Designing a minibinder for a Chromatiaceae adhesin head protein

The target is the auto-transporter adhesin head GIN domain-containing protein from Chromatiaceae.

Target sequence: MRTLALCVGPGRLHLIPATQADLIVAGAEAEPPQRHETPERLTLTAPTQTRFGFSVPPAVDWTLHVPPDFDRLLVQSAGTTVISEGLAWIDVRLEGATSRFECRARHLGTLSLVGTGQQADVQVGRLERLSLDGLNNRATLVHAEAFALERHGHGLGCQVTAPSAQPGTAHRLNCRLNGLRQVVEIRHAA

Starting binder sequence: MKEPFRGMVFVIAKDGRVFAAWYKNKDKVSLEEAKKRAKKKVEIFVKHVRKENPDAEFDDDDTSALLTFASGRVETLTYSDLKKL

Backbone model:
């Protein structure tokens, strides 16, 4: 099982199940991503322009057809909306600024927002861990299964809104908040 | 511990415009050295963004760097914090 790592510019990434074995990137025909592959990871990097000693990635509007051997997602970007449909992730991590992750899944392992102004809008049956690290990150979660929230970390100005656990609830949702002004809002379905 | 890192710099204007860029630091450096190098990179990028966008308003607390080390460790730093180095 492998990591899919995406290093892209602002815009949109739509991730859907592949109908074949290879990972296909639609929407990048004019400027294909650089691919770097190991047994554990596939990294796709949008072609960048060098300016003042920096790599500046272009805007993207990609649809990725993701084979099932990828169960970990890393997105390194700024201003990017990432929409995941029909895929199973044990780990999702956004690193950067002002990007947004949207997902509906029966189960999600760990969701991590790292950086500045990152957002998640997620509907799950069950989430194991939520981690916000940095500045002004926001997670909105609909968690269908019963859970007891376990809050960890240190920070200033952080807010956590969640329903009270029912007596005898076994599932623990680990929620770690580090940094400043992180916001977590969790509710039950229905 | 000394290791290489990748840096990301984010400048966010008060009107919502986002300016981002990346760089690699292949030298093996301590965390303290990495932060000092990140400060210089942020200063350069901020200077160019502000020059190219004289109509935009910026806040140093909305400018940040994200350092990703080879070990997988990450650090998020505001420009306001970096200026204190």
């Amino acid at each position: 099982m492998r990591t899919l790592a995406l290093c892209v510019g602002p815009g949109r990434l739509h991730l859907i199940p592949a109908t074949q074995a290879d990972l296909i990137v639609a929407g990048a025909e004019a400027e294909p991503p650089q691919r770097h592959e190991t047994p554990e990871r596939l990294t796709l990097t949008a072609p960048t322009q060098t300016r003042f000693g920096f790599s500046v990635p272009p805007a993207v509007d990609w649809t990725l057809h993701v084979p099932p051997d990828f169960d970990r997602l890393l997105v390194q970007s700024a201003g990017t909306t990432v929409i995941s449909e029909g895929l199973a992730w044990i780990d999702v991590r956004l690193e950067g600024a002002t990007s947004r992750f949207e997902c509906r899944a029966r189960h999600l392992g760990t969701l991590s927002l790292v950086g500045t102004g990152q957002q998640a809008d997620v509907q799950v049956g069950r989430l194991e861990r939520l981690s916000l690290d940095g500045l002004n990150n926001r997670a909105t979660l609909v968690h269908a299964e019963a859970f007891a929230l376990e809050r960890h970390g240190h920070g200033l100005g952080c807010q956590v809104t969640a329903p009270s656990a029912q007596p005898g609830t076994a599932h623990r949702l680990n929620c770690r908040l580090n940094g400043l002004r992180q916001v977590v809002e969790i509710r039950h379905a229905a | 511990m000394k290791e290489p890192f990748r840096g990301m710099v984010f400048v966010i204007a008060k009107d919502g415009r986002v300016f981002a860029a990346w760089y690699k630091n292949k030298d093996k450096v301590s965390l303290e050295e990495a932060k000092k190098r990140a400060k210089k990179k942020v200063e350069i990028f901020v200077k160019h963004v502000r020059k190219e966008n004289p109509d935009a308003e910026f806040d140093d607390d909305d400018t940040s760097a994200l350092l990703t080390f080879a070990s997988g460790r990450v650090e998020t730093l505001t420009y306001s914090d970096l200026k204190k180095l």

Every structure and outcome described here is a model's prediction, and none comes from an experiment.

Round 1. Up, down or flat: where does the binder substitution S64V take binding?

Result: Down, by prediction, so the starting design remains the current lead. Ser64, on the binder's third strand, forms a hydrogen bond with target Thr116. Valine still rests against that threonine but has no hydroxyl, and its nonpolar contact apparently makes a poor replacement for serine's small polar one.

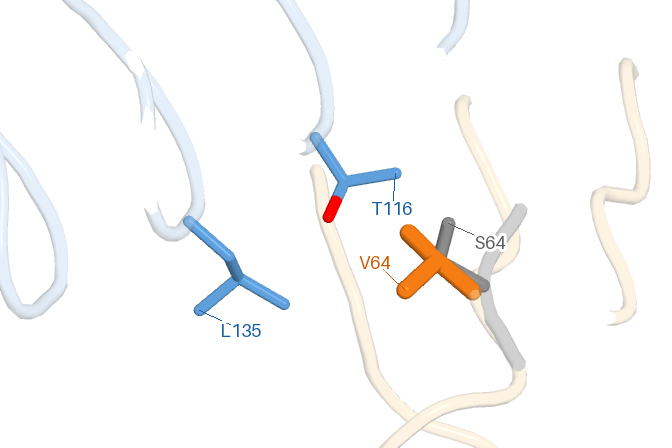
S64V beside target Thr116 and Leu135, with the old side chain in gray, the new one in orange and target residues in blue. These views use one predicted model apiece and draw its polar contacts as dashes; some don't hold up in repeat predictions, and the text doesn't count them.

Round 2. How is binding affected by I12L?

Result: Hardly at all, the model predicts, and Ile12 stays. On the binder's first strand, isoleucine sits against target Thr98, while its isomer leucine only grazes it. A close fit here seems to contribute little.

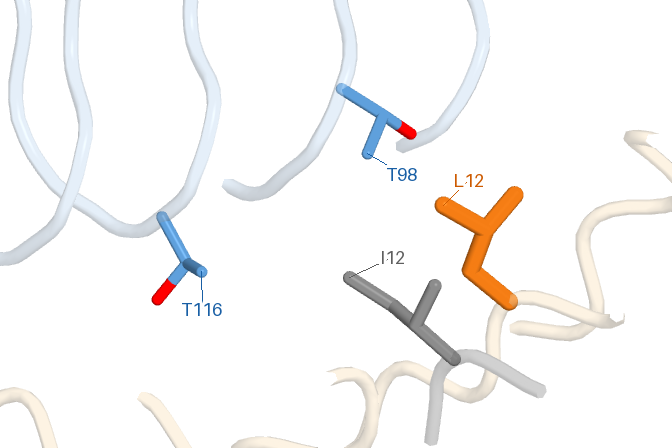
I12L with target Thr98 and Thr116.

Round 3. Does Y23N make the binder–target association less stable?

Result: No, predicted stability is about the same, and Tyr23 is retained. This second-strand tyrosine lies against target Phe54, whereas the smaller asparagine just brushes target Gly53. Binder Lys41 also loses its hydrogen bond to the backbone of that glycine. Other binder residues still surround the target's Phe54 ring, which may be why the tyrosine can be spared.

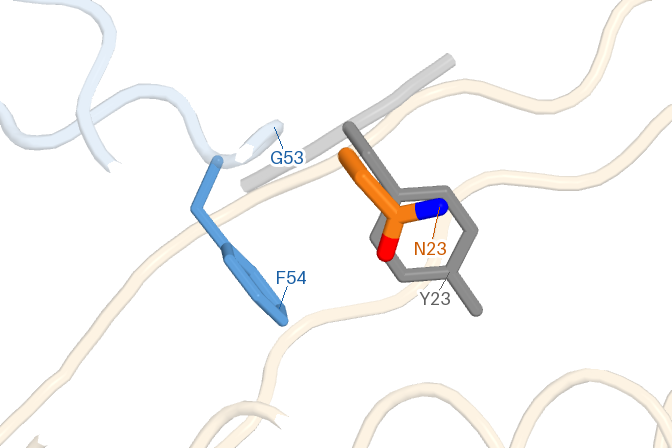
Y23N near target Gly53 and Phe54.

Round 4. True or false: D62M strengthens binding to the target.

Result: True, predicted binding improves, and D62M joins the current lead. Asp62, in a binder loop, has no lasting contact with the target. Methionine settles against target Thr116 and Asn136, and its longer, flexible, uncharged side chain probably helps by covering surface that aspartate leaves open. Elsewhere, binder Val18 gains contact with target Ala78, while binder Lys41 gives up its hydrogen bond to target Gly53.

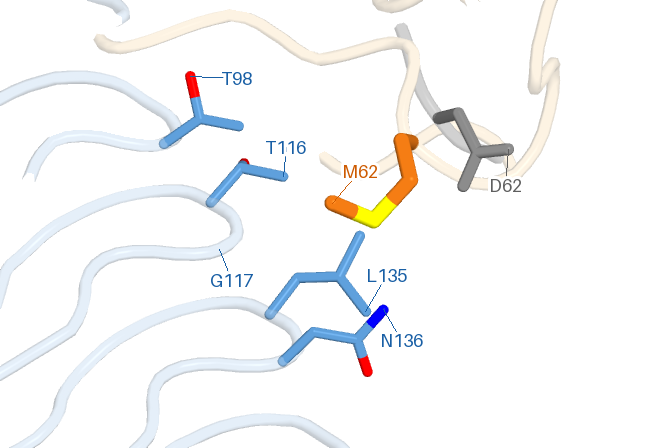
D62M among target Thr98, Thr116, Gly117, Leu135 and Asn136.

Round 5. Should S64T be avoided?

Result: Yes, binding is predicted to drop, so the current lead keeps Ser64. Threonine preserves the hydrogen bond to target Thr116 and adds packing against it, but binder Thr78 loses contact with target Leu135. The hydrogen bond alone is evidently not enough. Threonine and valine both branch close to the backbone, and the site may have no room for that bulk.

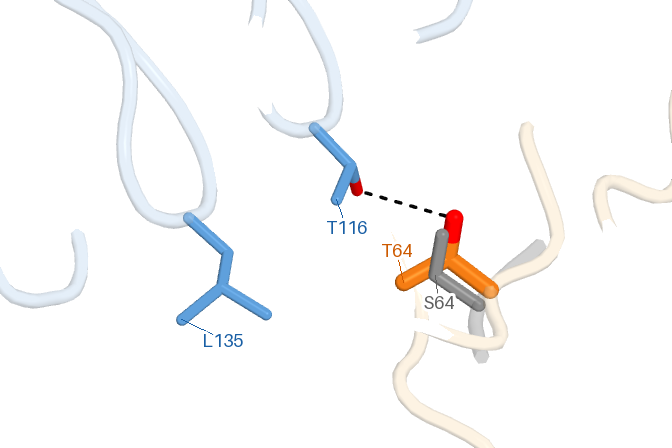
S64T alongside target Thr116 and Leu135.

Round 6. Is the H48E variant likely to gain or lose affinity for the target?

Result: Likely neither; predicted affinity holds, and the substitution is not adopted. His48, on the binder's first helix, leans on target Phe52, and glutamate does the same. Its methylene groups may supply enough surface to stand in for the histidine ring.

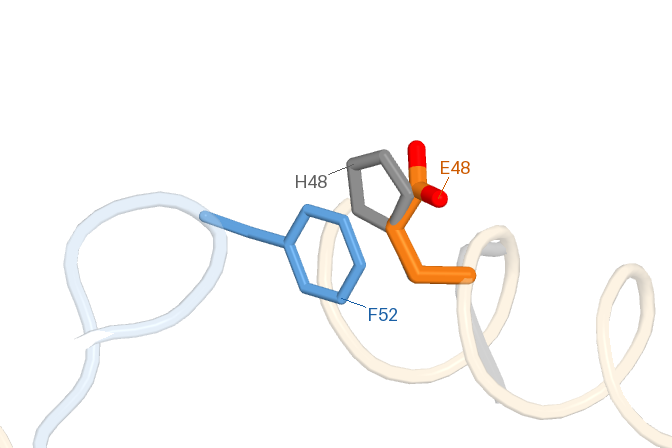
H48E next to target Phe52.

Round 7. Does V18K send binding up or down, or leave it flat?

Result: Down, according to the model, and Val18 stays. In the current lead this second-strand valine nestles against target Ala78 and Gly79. Lysine leaves them for target Thr98, and binder Lys41 regains its hydrogen bond to target Gly53. The target's small, uncharged alanine and glycine probably suit a compact hydrophobic partner better than a long, charged one.

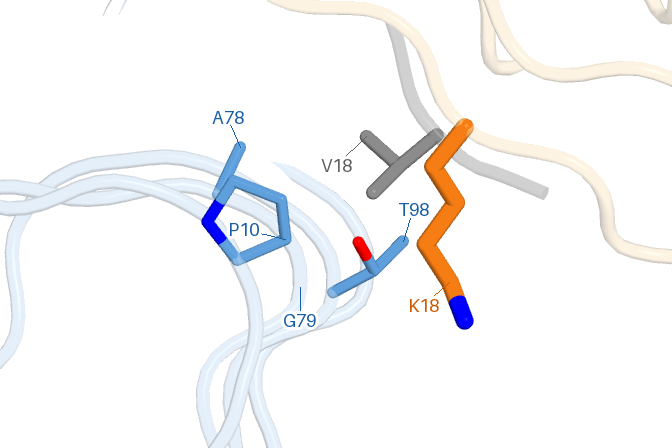
V18K with target Pro10, Ala78, Gly79 and Thr98.

Round 8. How does S64N affect binding?

Result: Negatively, in the prediction, so Ser64 is kept. Asparagine also hydrogen-bonds to target Thr116, but on the binder's fourth strand Thr76 loses target Gly134 and Thr78 loses target Leu135. New contacts from binder Trp22 to target Cys7 and Val8 do not make up the difference. Valine, threonine and asparagine are all larger than serine, which suggests that size is their shared problem.

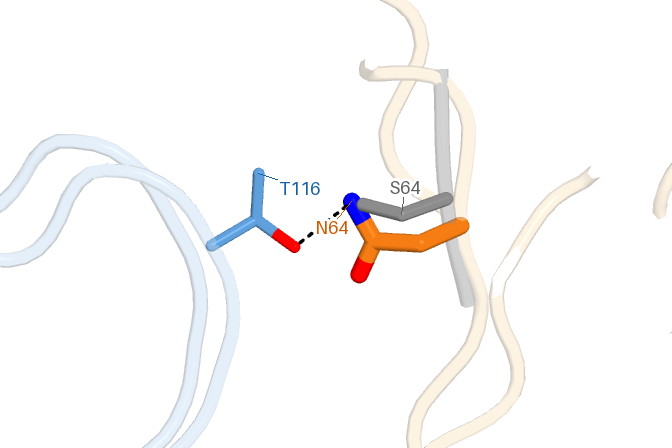
S64N beside target Thr116.

Round 9. Does A21I make the association with the target less stable?

Result: Yes, the modelled association becomes far less stable, and the substitution is dropped. Ala21, on the binder's second strand, touches target Phe54. So does isoleucine, and contacts even appear elsewhere: binder Trp22 with target Cys7 and Val8, and binder Val74 with target Val114. These contacts do not explain so large a loss. One possibility is that a bulky, branched side chain crowds the space the target's ring occupies.

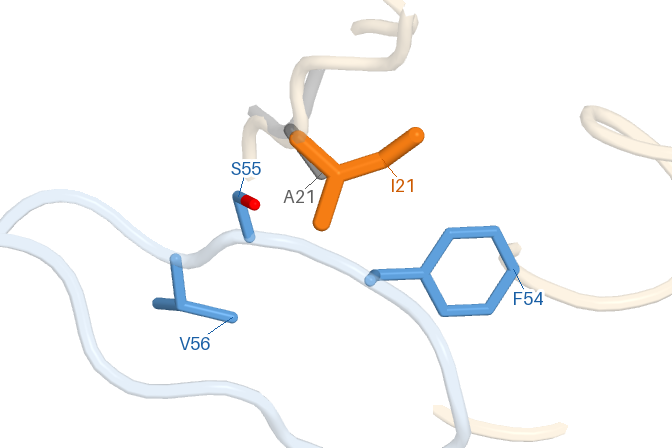
A21I near target Phe54, Ser55 and Val56.

Round 10. True or false: T78S makes binding stronger.

Result: True, computed binding improves, and the current lead now carries D62M+T78S. Thr78, on the binder's fourth strand, presses against target Leu135, while serine, a methyl group smaller, only skims it. Binder Thr76 now meets that leucine and binder Val74 regains target Val114, although binder Ile12 loses target Thr98. Trimming the side chain may let the rest of the fourth strand lie more comfortably on the target.

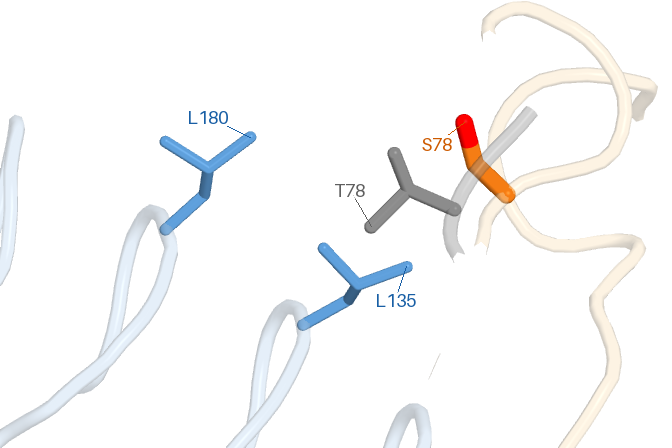
T78S with target Leu135 and Leu180.

Round 11. Is F10H a substitution to avoid?

Result: Yes, predicted binding falls, and Phe10 remains. From the binder's first strand, its ring covers target Ala78, Gly96 and Ala97. Histidine keeps only Ala97 of these and adds target Thr116. Binder Val18 loses target Ala78 too, while binder Met8, Val9 and Ile12 pick up target Gly96, Phe54 and Thr98, respectively. The smaller, more polar ring is probably a poorer cover for this nonpolar patch.

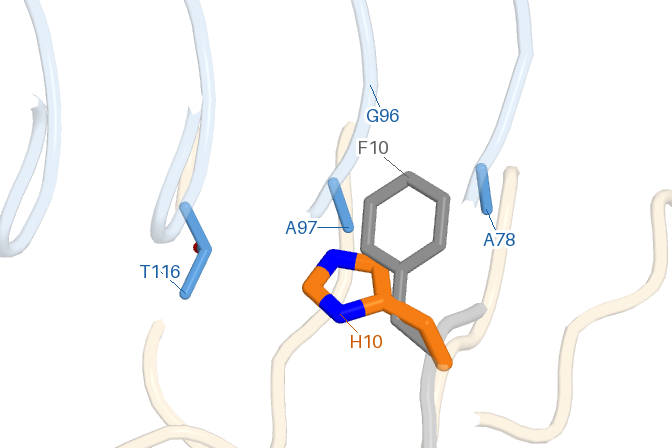
F10H among target Ala78, Gly96, Ala97 and Thr116.

Round 12. Would the M8R variant be expected to gain affinity or lose it?

Result: Neither; affinity is expected to hold, and Met8 stays. Both side chains reach from the binder's first strand to target Gln76. Arginine adds a salt bridge with target Glu95, while binder Val74 loses target Val114. The new charge pair may do little more than repay that loss and the cost of shedding water.

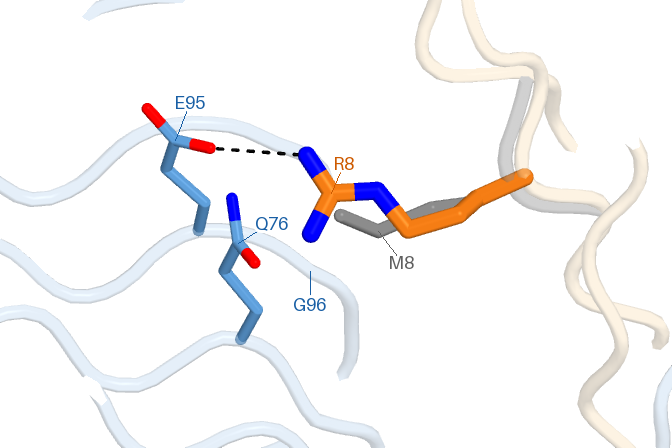
M8R beside target Gln76, Glu95 and Gly96.

Round 13. Up, down or flat: what does V74T do to binding?

Result: Flat, as modelled, so the current lead is unchanged. Val74, on the binder's fourth strand, rests on target Val114. Threonine, similar in shape but polar, makes only glancing contact with target Arg93, Glu95, Val114 and Asp133. These largely charged surroundings may accept a hydroxyl about as readily as a methyl group.

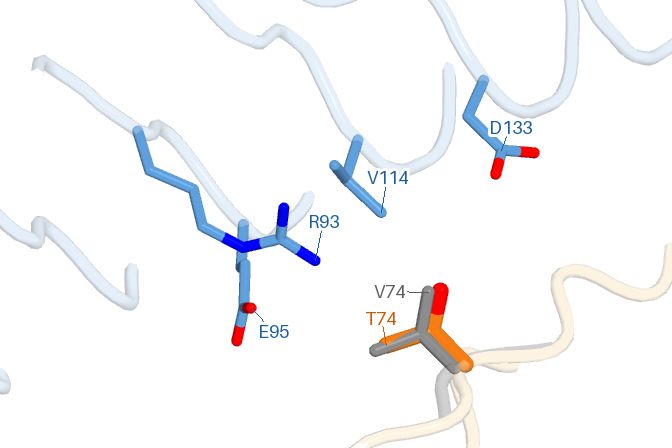
V74T with target Arg93, Glu95, Val114 and Asp133.

Round 14. How is binding affected by S30D?

Result: It isn't, really, in the prediction, and Ser30 is left in place. Neither serine nor aspartate makes a persistent contact with the target from this binder loop, so the added charge presumably has no partner there to attract or repel.

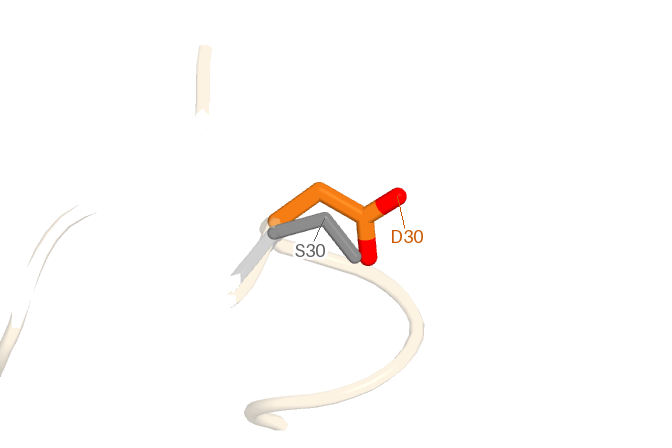
S30D on the binder, with no target residue close enough to be drawn.

Round 15. Does D61E make the complex less stable?

Result: No, computed stability is much the same, and Asp61 is retained. This binder loop residue only grazes target Leu135. Glutamate keeps the charge and reaches farther, brushing target Arg181 as well, but it forms no salt bridge, and such light contact seems to count for little.

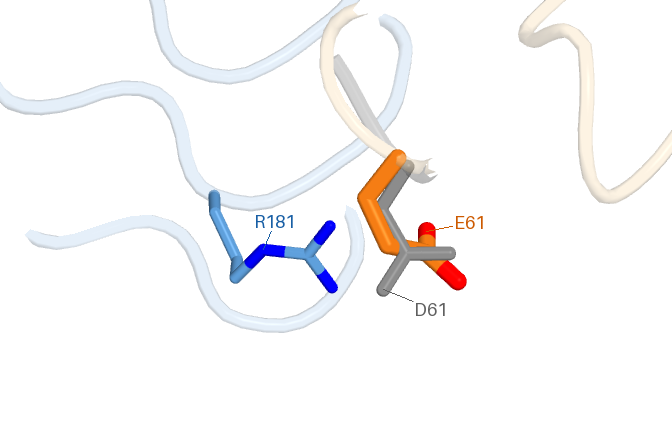
D61E near target Arg181.

Round 16. True or false: M62D strengthens binding to the target.

Result: False; predicted binding gets weaker, and Met62 stays. Returning this binder loop position to aspartate removes the packing against target Thr116 and Asn136. Binder Ile12 recovers target Thr98 and binder Lys41 its hydrogen bond to target Gly53, without making good the loss. The reversal indicates that methionine still helps with Ser78 present.

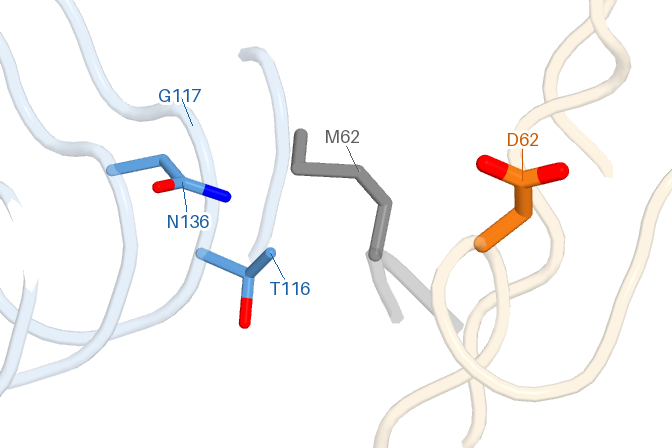
M62D alongside target Thr116, Gly117 and Asn136.

The best design overall is D62M+T78S. It is predicted to bind far better than the starting design, and its interface is modelled with confidence.

Final binder sequence: MKEPFRGMVFVIAKDGRVFAAWYKNKDKVSLEEAKKRAKKKVEIFVKHVRKENPDAEFDDDMTSALLTFASGRVETLSYSDLKKL

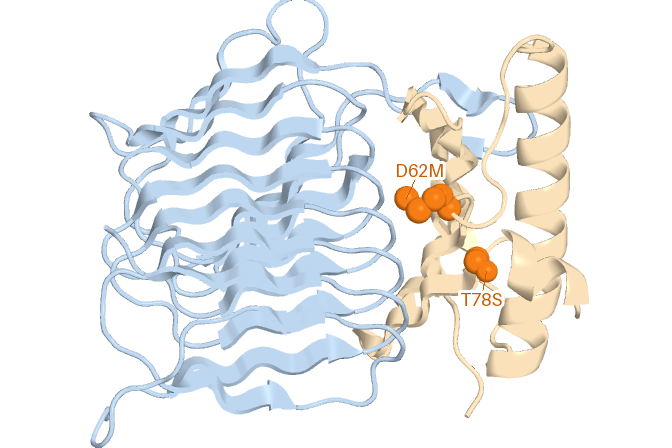
The whole final complex, with the target in pale blue, the binder in pale orange and the D62M+T78S side chains as orange spheres.

What does this target want from a binder?

The predictions favor nonpolar cover for the target's Phe54 and its patch of alanines and glycines. Binder Ala21, Tyr23, Lys41, Ile44 and Phe45 gather around target Phe54, and position 21 does far better as a small alanine than as isoleucine. A hydrophobic ring at binder position 10 suits target Ala78, Gly96 and Ala97, with a compact valine at position 18 beside it. The modelled interface also includes a backbone hydrogen bond from binder Trp22 to target Ser55, a hydrogen bond from binder Arg6 to target Gln76 and a salt bridge from binder Glu52 to target Arg51, though no round tests their worth.

Around target Thr116, Leu135 and Asn136, the predictions favor a long, nonpolar methionine at binder position 62 and small serines at 64 and 78. They argue against extra bulk at 21 or 64, even when the hydrogen bond at 64 survives, and against lysine at 18, histidine at 10 and aspartate at 62. Binder positions 8, 12, 23, 30, 48, 61 and 74 each tolerate the one substitution tried, and even the added salt bridge at position 8 brings no predicted gain.